# Mutations in a minibinder against cubilin

The target is cubilin from Folsomia candida, possibly a single domain of it.

Target sequence: MWHMFSNILVTTCGGYIVASSGTINFQVGGSIRADMRCIWTLKAPAQNQRFVLVSSGLKESDGLYLTDFGYAAAGPGAQTRVTTVGQNYTLPSKNVFITLNVGHAPRMGFSLQFFSSGPDNYQMLTGLAALTGVKGNYSYPVGGGQYNNSVIDWFTLCPSTPSQPTLRFTRVDVEYNADCNFDSVRTYTWFNNQFSEVARFCGTTIPPSLTLPEGLGLIRFNSDSTDTRTGFDFEWE

Starting binder sequence: MEKTSIVNILGNQFELTEDQFESYEQFLNVLEERRRQRGGEYSEEDEEEDKKLLEKHSKKFIEYLEEQEQ

Modelled complex:
Amino acid sequence: MWHMFSNILVTTCGGYIVASSGTINFQVGGSIRADMRCIWTLKAPAQNQRFVLVSSGLKESDGLYLTDFGYAAAGPGAQTRVTTVGQNYTLPSKNVFITLNVGHAPRMGFSLQFFSSGPDNYQMLTGLAALTGVKGNYSYPVGGGQYNNSVIDWFTLCPSTPSQPTLRFTRVDVEYNADCNFDSVRTYTWFNNQFSEVARFCGTTIPPSLTLPEGLGLIRFNSDSTDTRTGFDFEWE
Amino acid sequence: MEKTSIVNILGNQFELTEDQFESYEQFLNVLEERRRQRGGEYSEEDEEEDKKLLEKHSKKFIEYLEEQEQ
């Protein structure tokens, strides 16, 4: 399986980017609201992603971070802070989280370019969803039925208000294994400028709810080559 | 001047030339081929093993970079 990618211009706070190259122009010539958080997720056709900050009104108290998906898209891996206009930053990962973390005062916008290069390697990452509502719910798989084998699907949660939403699963039906070594759901929070895994589960037991202390969260679902179930539902508020 | 890029290796930032990055990337290609060969049977145990291999090889690459400075 393979996919054609193209150059793209992105002006939104967060979202999924499927492209070989492009530019994030977030509020260029304008102001970014205090305490703003955005996650852009890049899914690119080649192994290496090169980033160049073209212009920036961000200050030392703000952060723009590049986080690879870790080996095999297993989870947030190595992280690099982008600070210097004109500097190249390279991640040897087809998929990258780009996280904006604005401090307590409004800031001017920025322009970040990205380019994909290197071998065109297939990776297992199959699905992405960006969830930006102030509250909401989500059902996986989309459309019902059973999830597919051999997938790695990611869900980013970044509500538009600077708040501490609670993430709550309301249904879990994932292949059970004592250590959740086959199929699993993993949840992550953003705190102190890093993603951290806070839960890993499978089976049918509903995990405890999770407060997102800085409003950003990730959910990862993976399945192995056999045995599928009906997935899961969650909500946030 | 030779173009360089910032790359994070084991939590530290390194400024690599294109040749240095290509050398590091060749090492990573072995891990990607292992994952490709497993396909959908790639397990959490495989993931943990590959993380250890990545750490081991990344440490050797850092030693290589330090030798280049002599």

Structures and outcomes alike are computed rather than measured, with each effect judged by comparing predicted interfaces.

## Step 1: Asn8 to Leu, Leu31 to Phe, Arg36 to Tyr

The starting design is our first reference. On its strand, Asn8 touches target Ala78 and hydrogen-bonds to the Gln79 backbone. In its first helix, Leu31 lies against target Tyr71, while Arg36 has no steady partner.

Together the mutations are predicted to be very damaging, and the binder cannot be placed reliably. Leucine cannot make the asparagine's side-chain hydrogen bond, though either new ring could also be responsible.

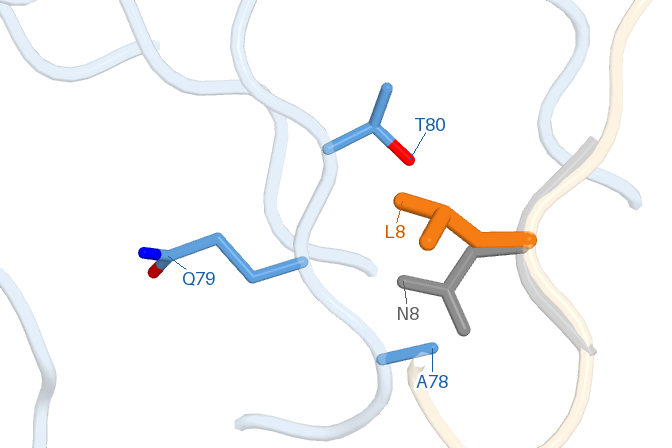
Asn8 to Leu, overlaid on the reference pose near target Ala78 and Gln79, with the old side chain gray, the new one orange and target residues blue. Throughout, dashed lines are the polar contacts of just the one model drawn; the text goes by what most predictions agree on, which may be fewer bonds.

## Step 2: Ser5 to Val, Leu10 to Ala, Phe21 to Tyr

Strand residue Ser5 hydrogen-bonds along target Asn88 to Thr90. Phe21, in the first helix, covers target Asn48, Thr90 and Pro92, and loop residue Leu10 makes no lasting target contact.

Computed binding goes down, and the pose becomes uncertain. Removing the serine hydroxyl or adding one to a packed ring might each cost something.

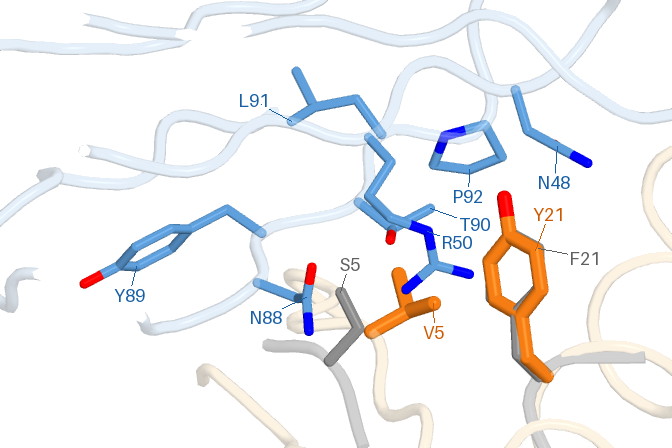
Ser5 to Val and Phe21 to Tyr, overlaid on the reference pose beside target Asn48, Asn88, Thr90 and Pro92.

## Step 3: Ile6 to Val, Tyr42 to Met

Ile6 pairs its backbone with target Asn88 and Thr90 and rests its side chain on Gln87 and Tyr89. Tyr42, in a binder loop, touches target Ala72 and Met124.

The pair is predicted to be tolerated, with no real gain, so the reference stands. Val6 keeps the same contacts, and Met42 moves to target Tyr71. Valine, also beta-branched and hydrophobic, probably suits the strand much as isoleucine does.

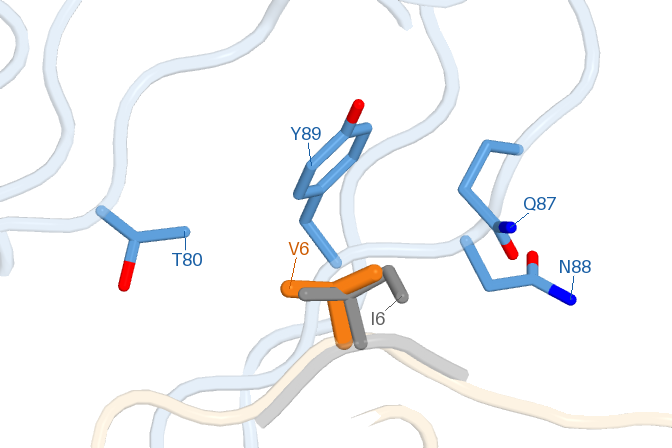
Ile6 to Val beside target Gln87, Asn88 and Tyr89.

## Step 4: Tyr24 to Glu

Tyr24 sits in the binder's first helix without a steady target contact.

Predicted binding is far weaker, and no dependable pose emerges. Interface contacts do not explain this. The ring may support the binder's own fold in a way that a carboxylate cannot.

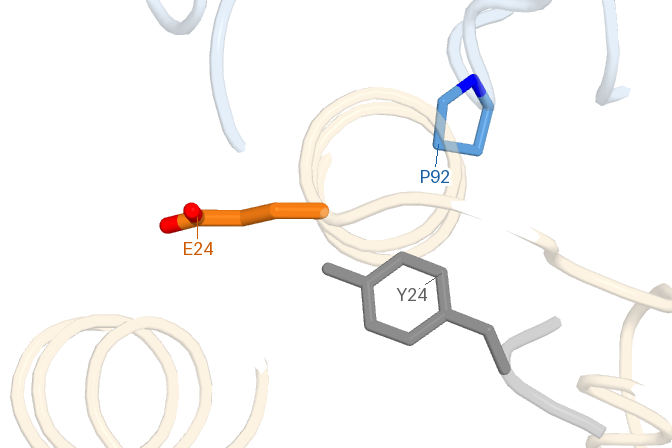
Tyr24 to Glu, overlaid on the reference pose near target Pro92.

## Step 5: Glu25 to Ser

Glu25, next along the helix, hydrogen-bonds to target Asn48.

The mutation is predicted to be advantageous, and this variant becomes the reference. Ser25 bonds to target Gln47 instead, and binder Asn29 gains a hydrogen bond to target Asn121. A short, neutral side chain may let the helix settle more comfortably against these loops.

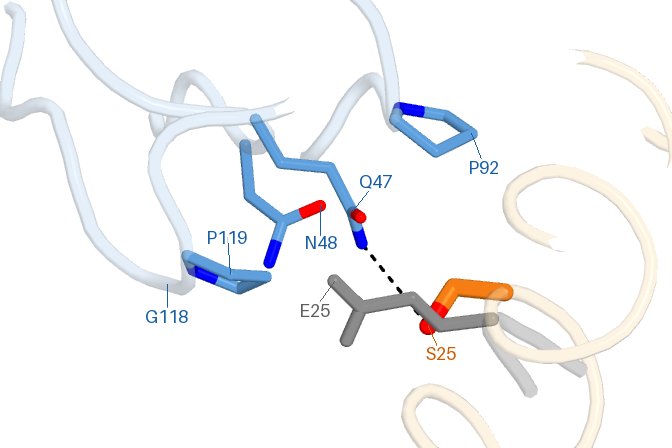
Glu25 to Ser near target Gln47, Asn48 and Pro119.

## Step 6: Leu28 to Tyr, Glu32 to Ser

On the same helical face, Leu28 rests on target Pro92, while Glu32 only grazes target Tyr71, Ala72 and Tyr122.

Computed binding goes up sharply, and both mutations enter the reference. Tyr28 stays on the proline, and Ser32 fits against target Asn121 and hydrogen-bonds to the Tyr122 backbone. In the binder's second helix, Glu44 and Glu47 gain salt bridges to target Arg186 and Arg220, respectively. Aromatic rings stack well on proline, and serine may permit a closer approach, but their contributions cannot be separated.

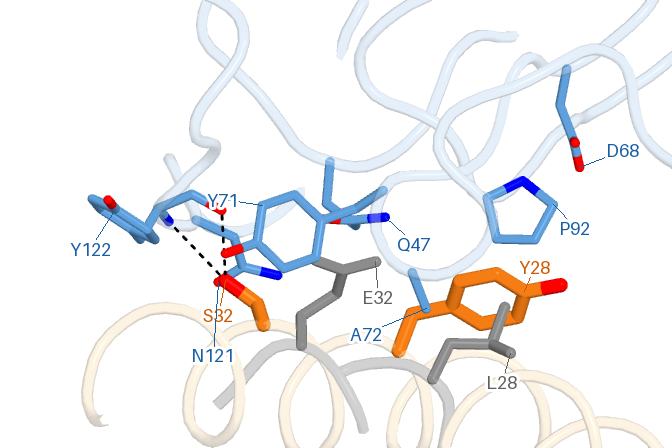
Leu28 to Tyr and Glu32 to Ser among target Tyr71, Pro92, Asn121 and Tyr122.

## Step 7: Phe21 to Val

The binder's Phe21 ring spans target Asn48, Thr90 and Pro92.

With valine, the design is predicted to bind worse. Val21 only brushes target Asn48 and Thr90, and binder Ser32 loses its hold on target Asn121 and Tyr122. Valine seems too small to fill the patch, with consequences further along the helix.

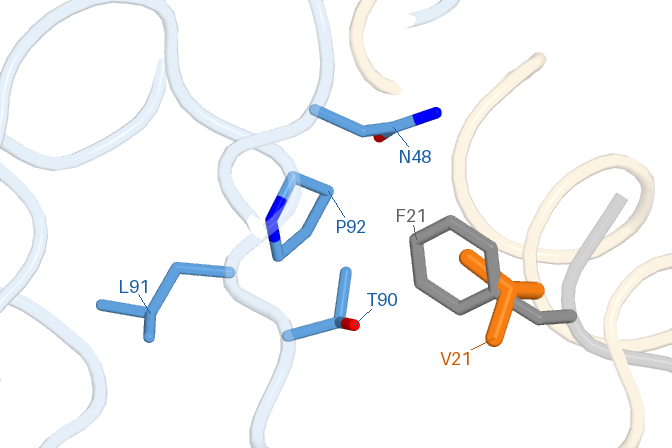
Phe21 to Val facing target Asn48, Thr90 and Pro92.

## Step 8: Asn8 to Asp, Tyr28 to Lys

Asn8 hydrogen-bonds to the backbone of target Gln79, and Tyr28 lies on target Pro92.

These mutations are predicted to be very harmful, leaving the binder without a well-defined position. Aspartate lacks the amide's hydrogen-bond donor, and lysine offers the proline no flat face. Either could account for the loss.

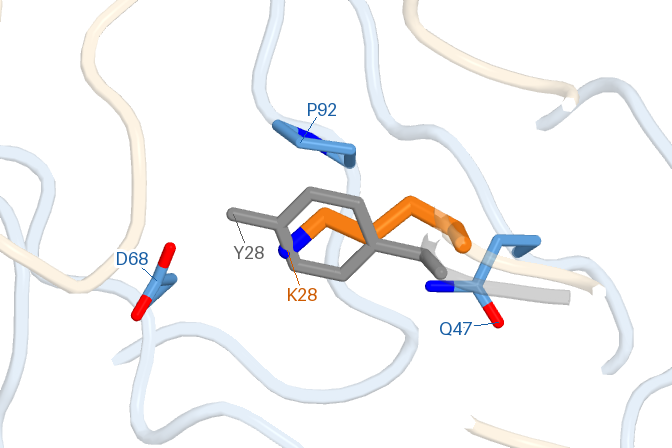
Tyr28 to Lys, overlaid on the reference pose near target Gln47, Asp68 and Pro92.

## Step 9: Phe21 to Ser, Asn29 to Leu

Phe21 occupies the patch around target Thr90, while Asn29 hydrogen-bonds to target Asn121.

Predicted binding is weaker. Ser21 scarcely reaches the threonine, although Leu29 nestles against target Gln47, Pro119 and Asn121. Given the result with valine at binder position 21, the missing ring is the likelier cause.

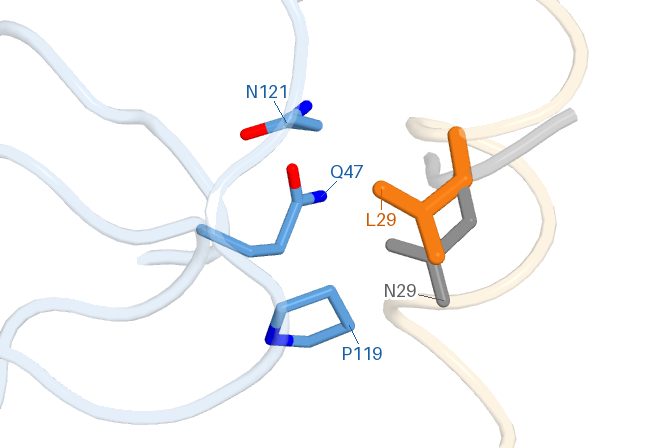
Asn29 to Leu beside target Gln47, Pro119 and Asn121.

## Step 10: Tyr24 to Ile

In the current reference, Tyr24 makes only glancing contact with target Pro92.

Computed binding drops steeply. Ile24 has no steady target partner, and binder Ser32 loses its bond to the target Tyr122 backbone. Since charged and hydrophobic replacements both fare badly, the tyrosine's shape may help position the binding surface, though direct contacts say little.

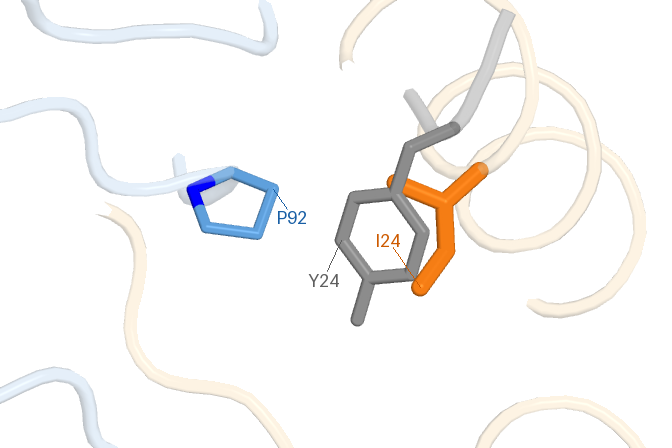
Tyr24 to Ile near target Pro92.

## Step 11: Thr4 to Val, Leu31 to Lys

Strand residue Thr4 bonds through its backbone to target Asn88, and Leu31 now touches target Ala72.

The variant is predicted to bind much worse, with no trustworthy pose. Valine could in principle keep a backbone bond, so suspicion falls on placing a charged lysine against a nonpolar spot, though neither mutation is tested alone.

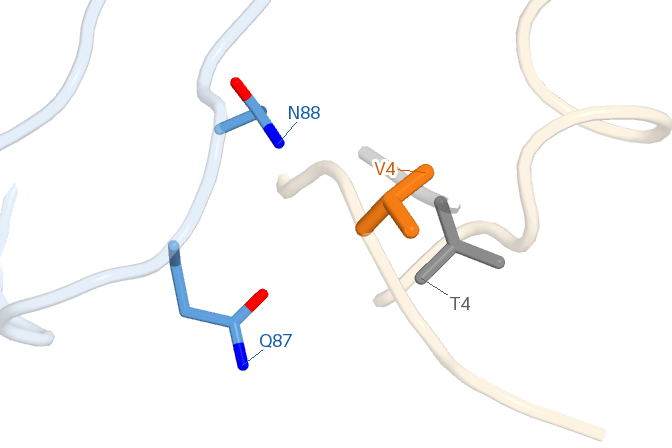
Thr4 to Val beside target Gln87 and Asn88.

## Step 12: Lys3 to Ser, Val7 to Asn, Asp50 to Met

Lys3, just before the binder's strand, sits near the similarly charged target Arg50. Val7 lightly touches target Thr90, and Asp50, in the binder's second helix, skims target Ala72.

The combination is predicted to be severely damaging, and the pose is unresolved. Such marginal contacts do not explain why. Asparagine's poorer fit to a strand is one possibility.

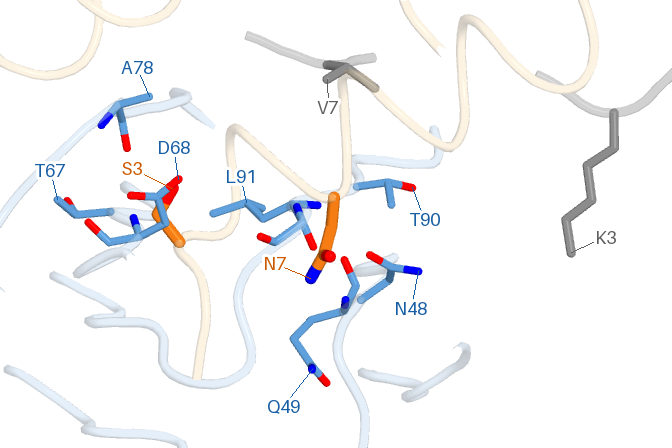
Val7 to Asn and Lys3 to Ser, overlaid on the reference pose with target Asn48, Ala78 and Thr90.

## Step 13: Lys3 to Arg, Ser5 to Val

Lys3 neighbors target Arg50, while Ser5 bonds to the target backbone from Asn88 to Thr90 and to the Thr90 side chain.

Computed binding goes down. Arg3 remains near the same positive charge, and Val5 touches target Asn88 and Thr90 without the serine's hydrogen bonds. Binder Thr4 also loses its bond to target Asn88. Both variants containing Val5 fare worse, which suggests that the hydroxyl matters.

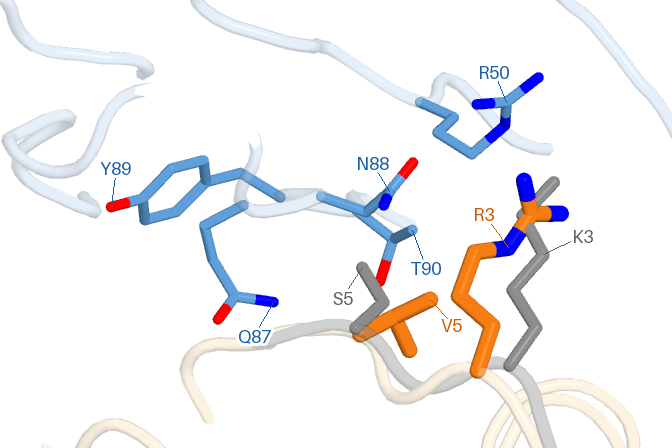
Ser5 to Val and Lys3 to Arg alongside target Arg50, Asn88 and Thr90.

## Step 14: Ile6 to Glu, Asn8 to Glu

Ile6 lies across target Gln87 and Tyr89 within the strand pairing, and Asn8 bonds to the target Gln79 backbone.

Predicted binding is much weaker, and the binder finds no convincing placement. The glutamates remove a hydrophobic surface and a hydrogen-bond donor, and they may also repel each other on the same face of the strand.

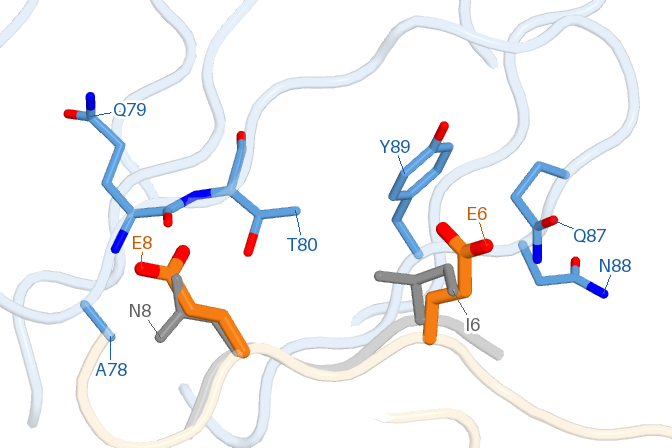
Ile6 to Glu and Asn8 to Glu, overlaid on the reference pose near target Gln79, Gln87 and Tyr89.

## Step 15: Lys3 to Arg, Asn29 to Leu, Arg35 to Asn

Lys3 is close to target Arg50, and Asn29 bonds to target Asn121. Arg35, late in the first helix, stretches across target Tyr71, Tyr122 and Met124.

The set is predicted to be helpful, and all three mutations join the reference. Arg3 lies against target Arg50 and Asn88 despite the like charge, Leu29 covers target Gln47, Pro119 and Asn121, and Asn35 keeps contact with target Tyr122. The added packing may outweigh the loss of some hydrogen bonds along the strand. Arg3 and Leu29 appeared earlier in poorer variants, perhaps held back by their companions, but no single mutation can take the credit here.

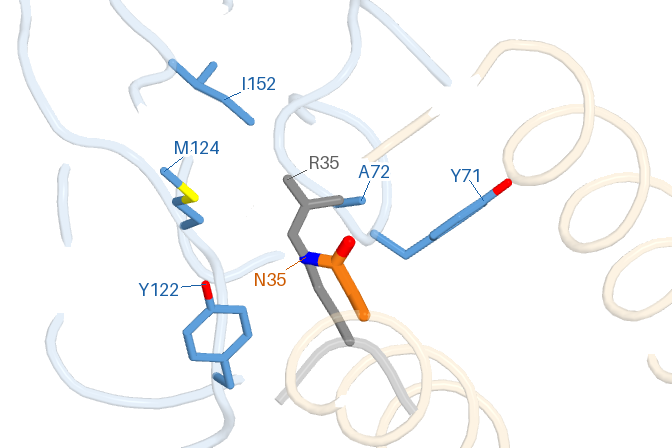
Arg35 to Asn near target Tyr71, Tyr122 and Met124.

## Step 16: Tyr28 to Val, Arg36 to Ile

Tyr28 now contacts target Tyr71 as well as Pro92, and Arg36 leans on target Tyr122.

This design is predicted to bind far worse. Val28 retains only the proline contact, and although Ile36 touches target Tyr122 and Met124, binder Ser32 lets go of target Asn121 and Tyr122. Losing the ring could unseat the helix, as could adding two beta-branched residues, which helices tend to disfavor.

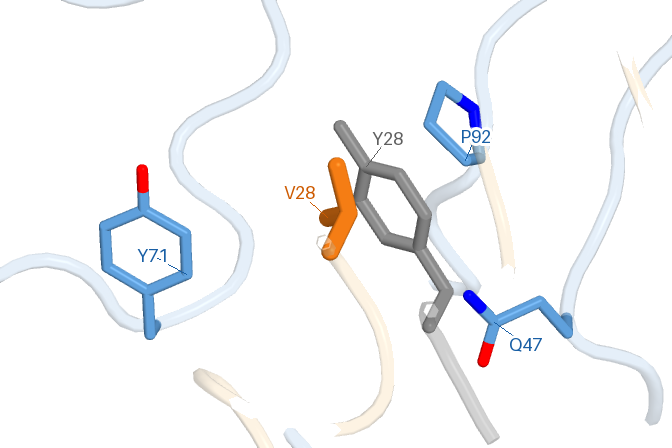
Tyr28 to Val among target Gln47, Tyr71 and Pro92.

## Step 17: Ile6 to His, Ser32 to Leu, Lys51 to Arg

Ile6 rests on target Gln87 and Tyr89, and Ser32 touches target Asn121 while bonding to the Tyr122 backbone. Lys51, in the second helix, just reaches target Tyr71.

The mutations are predicted to be strongly harmful. His6 preserves the strand pairing and adds a hydrogen bond to target Gln87, and Arg51 stays peripheral. Leu32 contacts target Tyr71 and Asn121 but lacks the serine's hydrogen bond, and binder Asn35 leaves target Tyr122. Extra bulk at binder position 32 is a plausible cause, though it is not isolated.

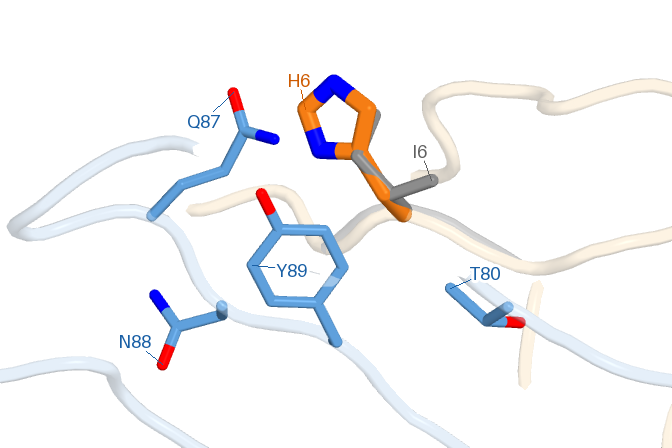
Ile6 to His beside target Gln87, Asn88 and Tyr89.

## The final design

The best design overall comes from step 15, and its predicted binding is far stronger than that of the start. It carries Lys3 to Arg, Glu25 to Ser, Leu28 to Tyr, Asn29 to Leu, Glu32 to Ser and Arg35 to Asn, and its interface is modelled with confidence.

Final binder sequence: MERTSIVNILGNQFELTEDQFESYSQFYLVLSERNRQRGGEYSEEDEEEDKKLLEKHSKKFIEYLEEQEQ

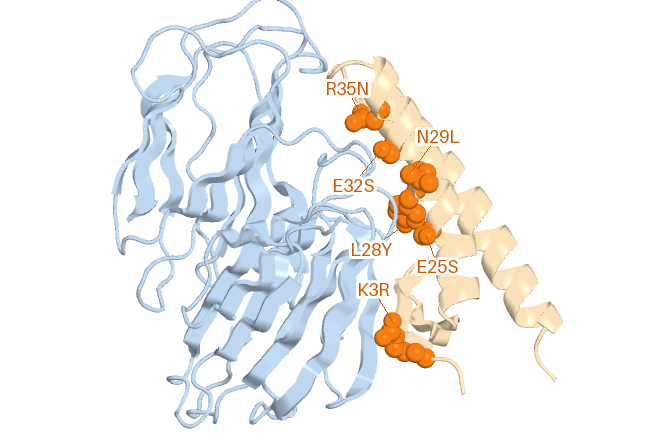
The final complex, with the target pale blue, the binder pale orange and the side chains that differ from the start as orange spheres.

## What this target wants from a binder

The predictions favor a binder strand paired with target Asn88 to Thr90. It does best with serine at position 5, a branched hydrophobic residue such as isoleucine or valine at 6, and asparagine at 8 to reach the target Gln79 backbone, although these preferences all come from combined mutations.

Along the binder's first helix, they favor aromatic rings at 21 and 28 around target Pro92, and tyrosine at 24 despite its scant contact. Small polar residues suit 25 and 32, where the helix meets target Gln47 and Tyr122. Binder Leu29, Asn35 and Arg3 are favored as a set. In the second helix, Glu44 and Glu47 form modelled salt bridges with target Arg200 and Arg186, though no mutation tests them.

The predictions argue against shrinking the rings at binder positions 21 and 28 or replacing Tyr24. More tentatively, they also disfavor removing the hydroxyl at 5, adding bulk at 32, and placing charges at 6, 8, 28 or 31.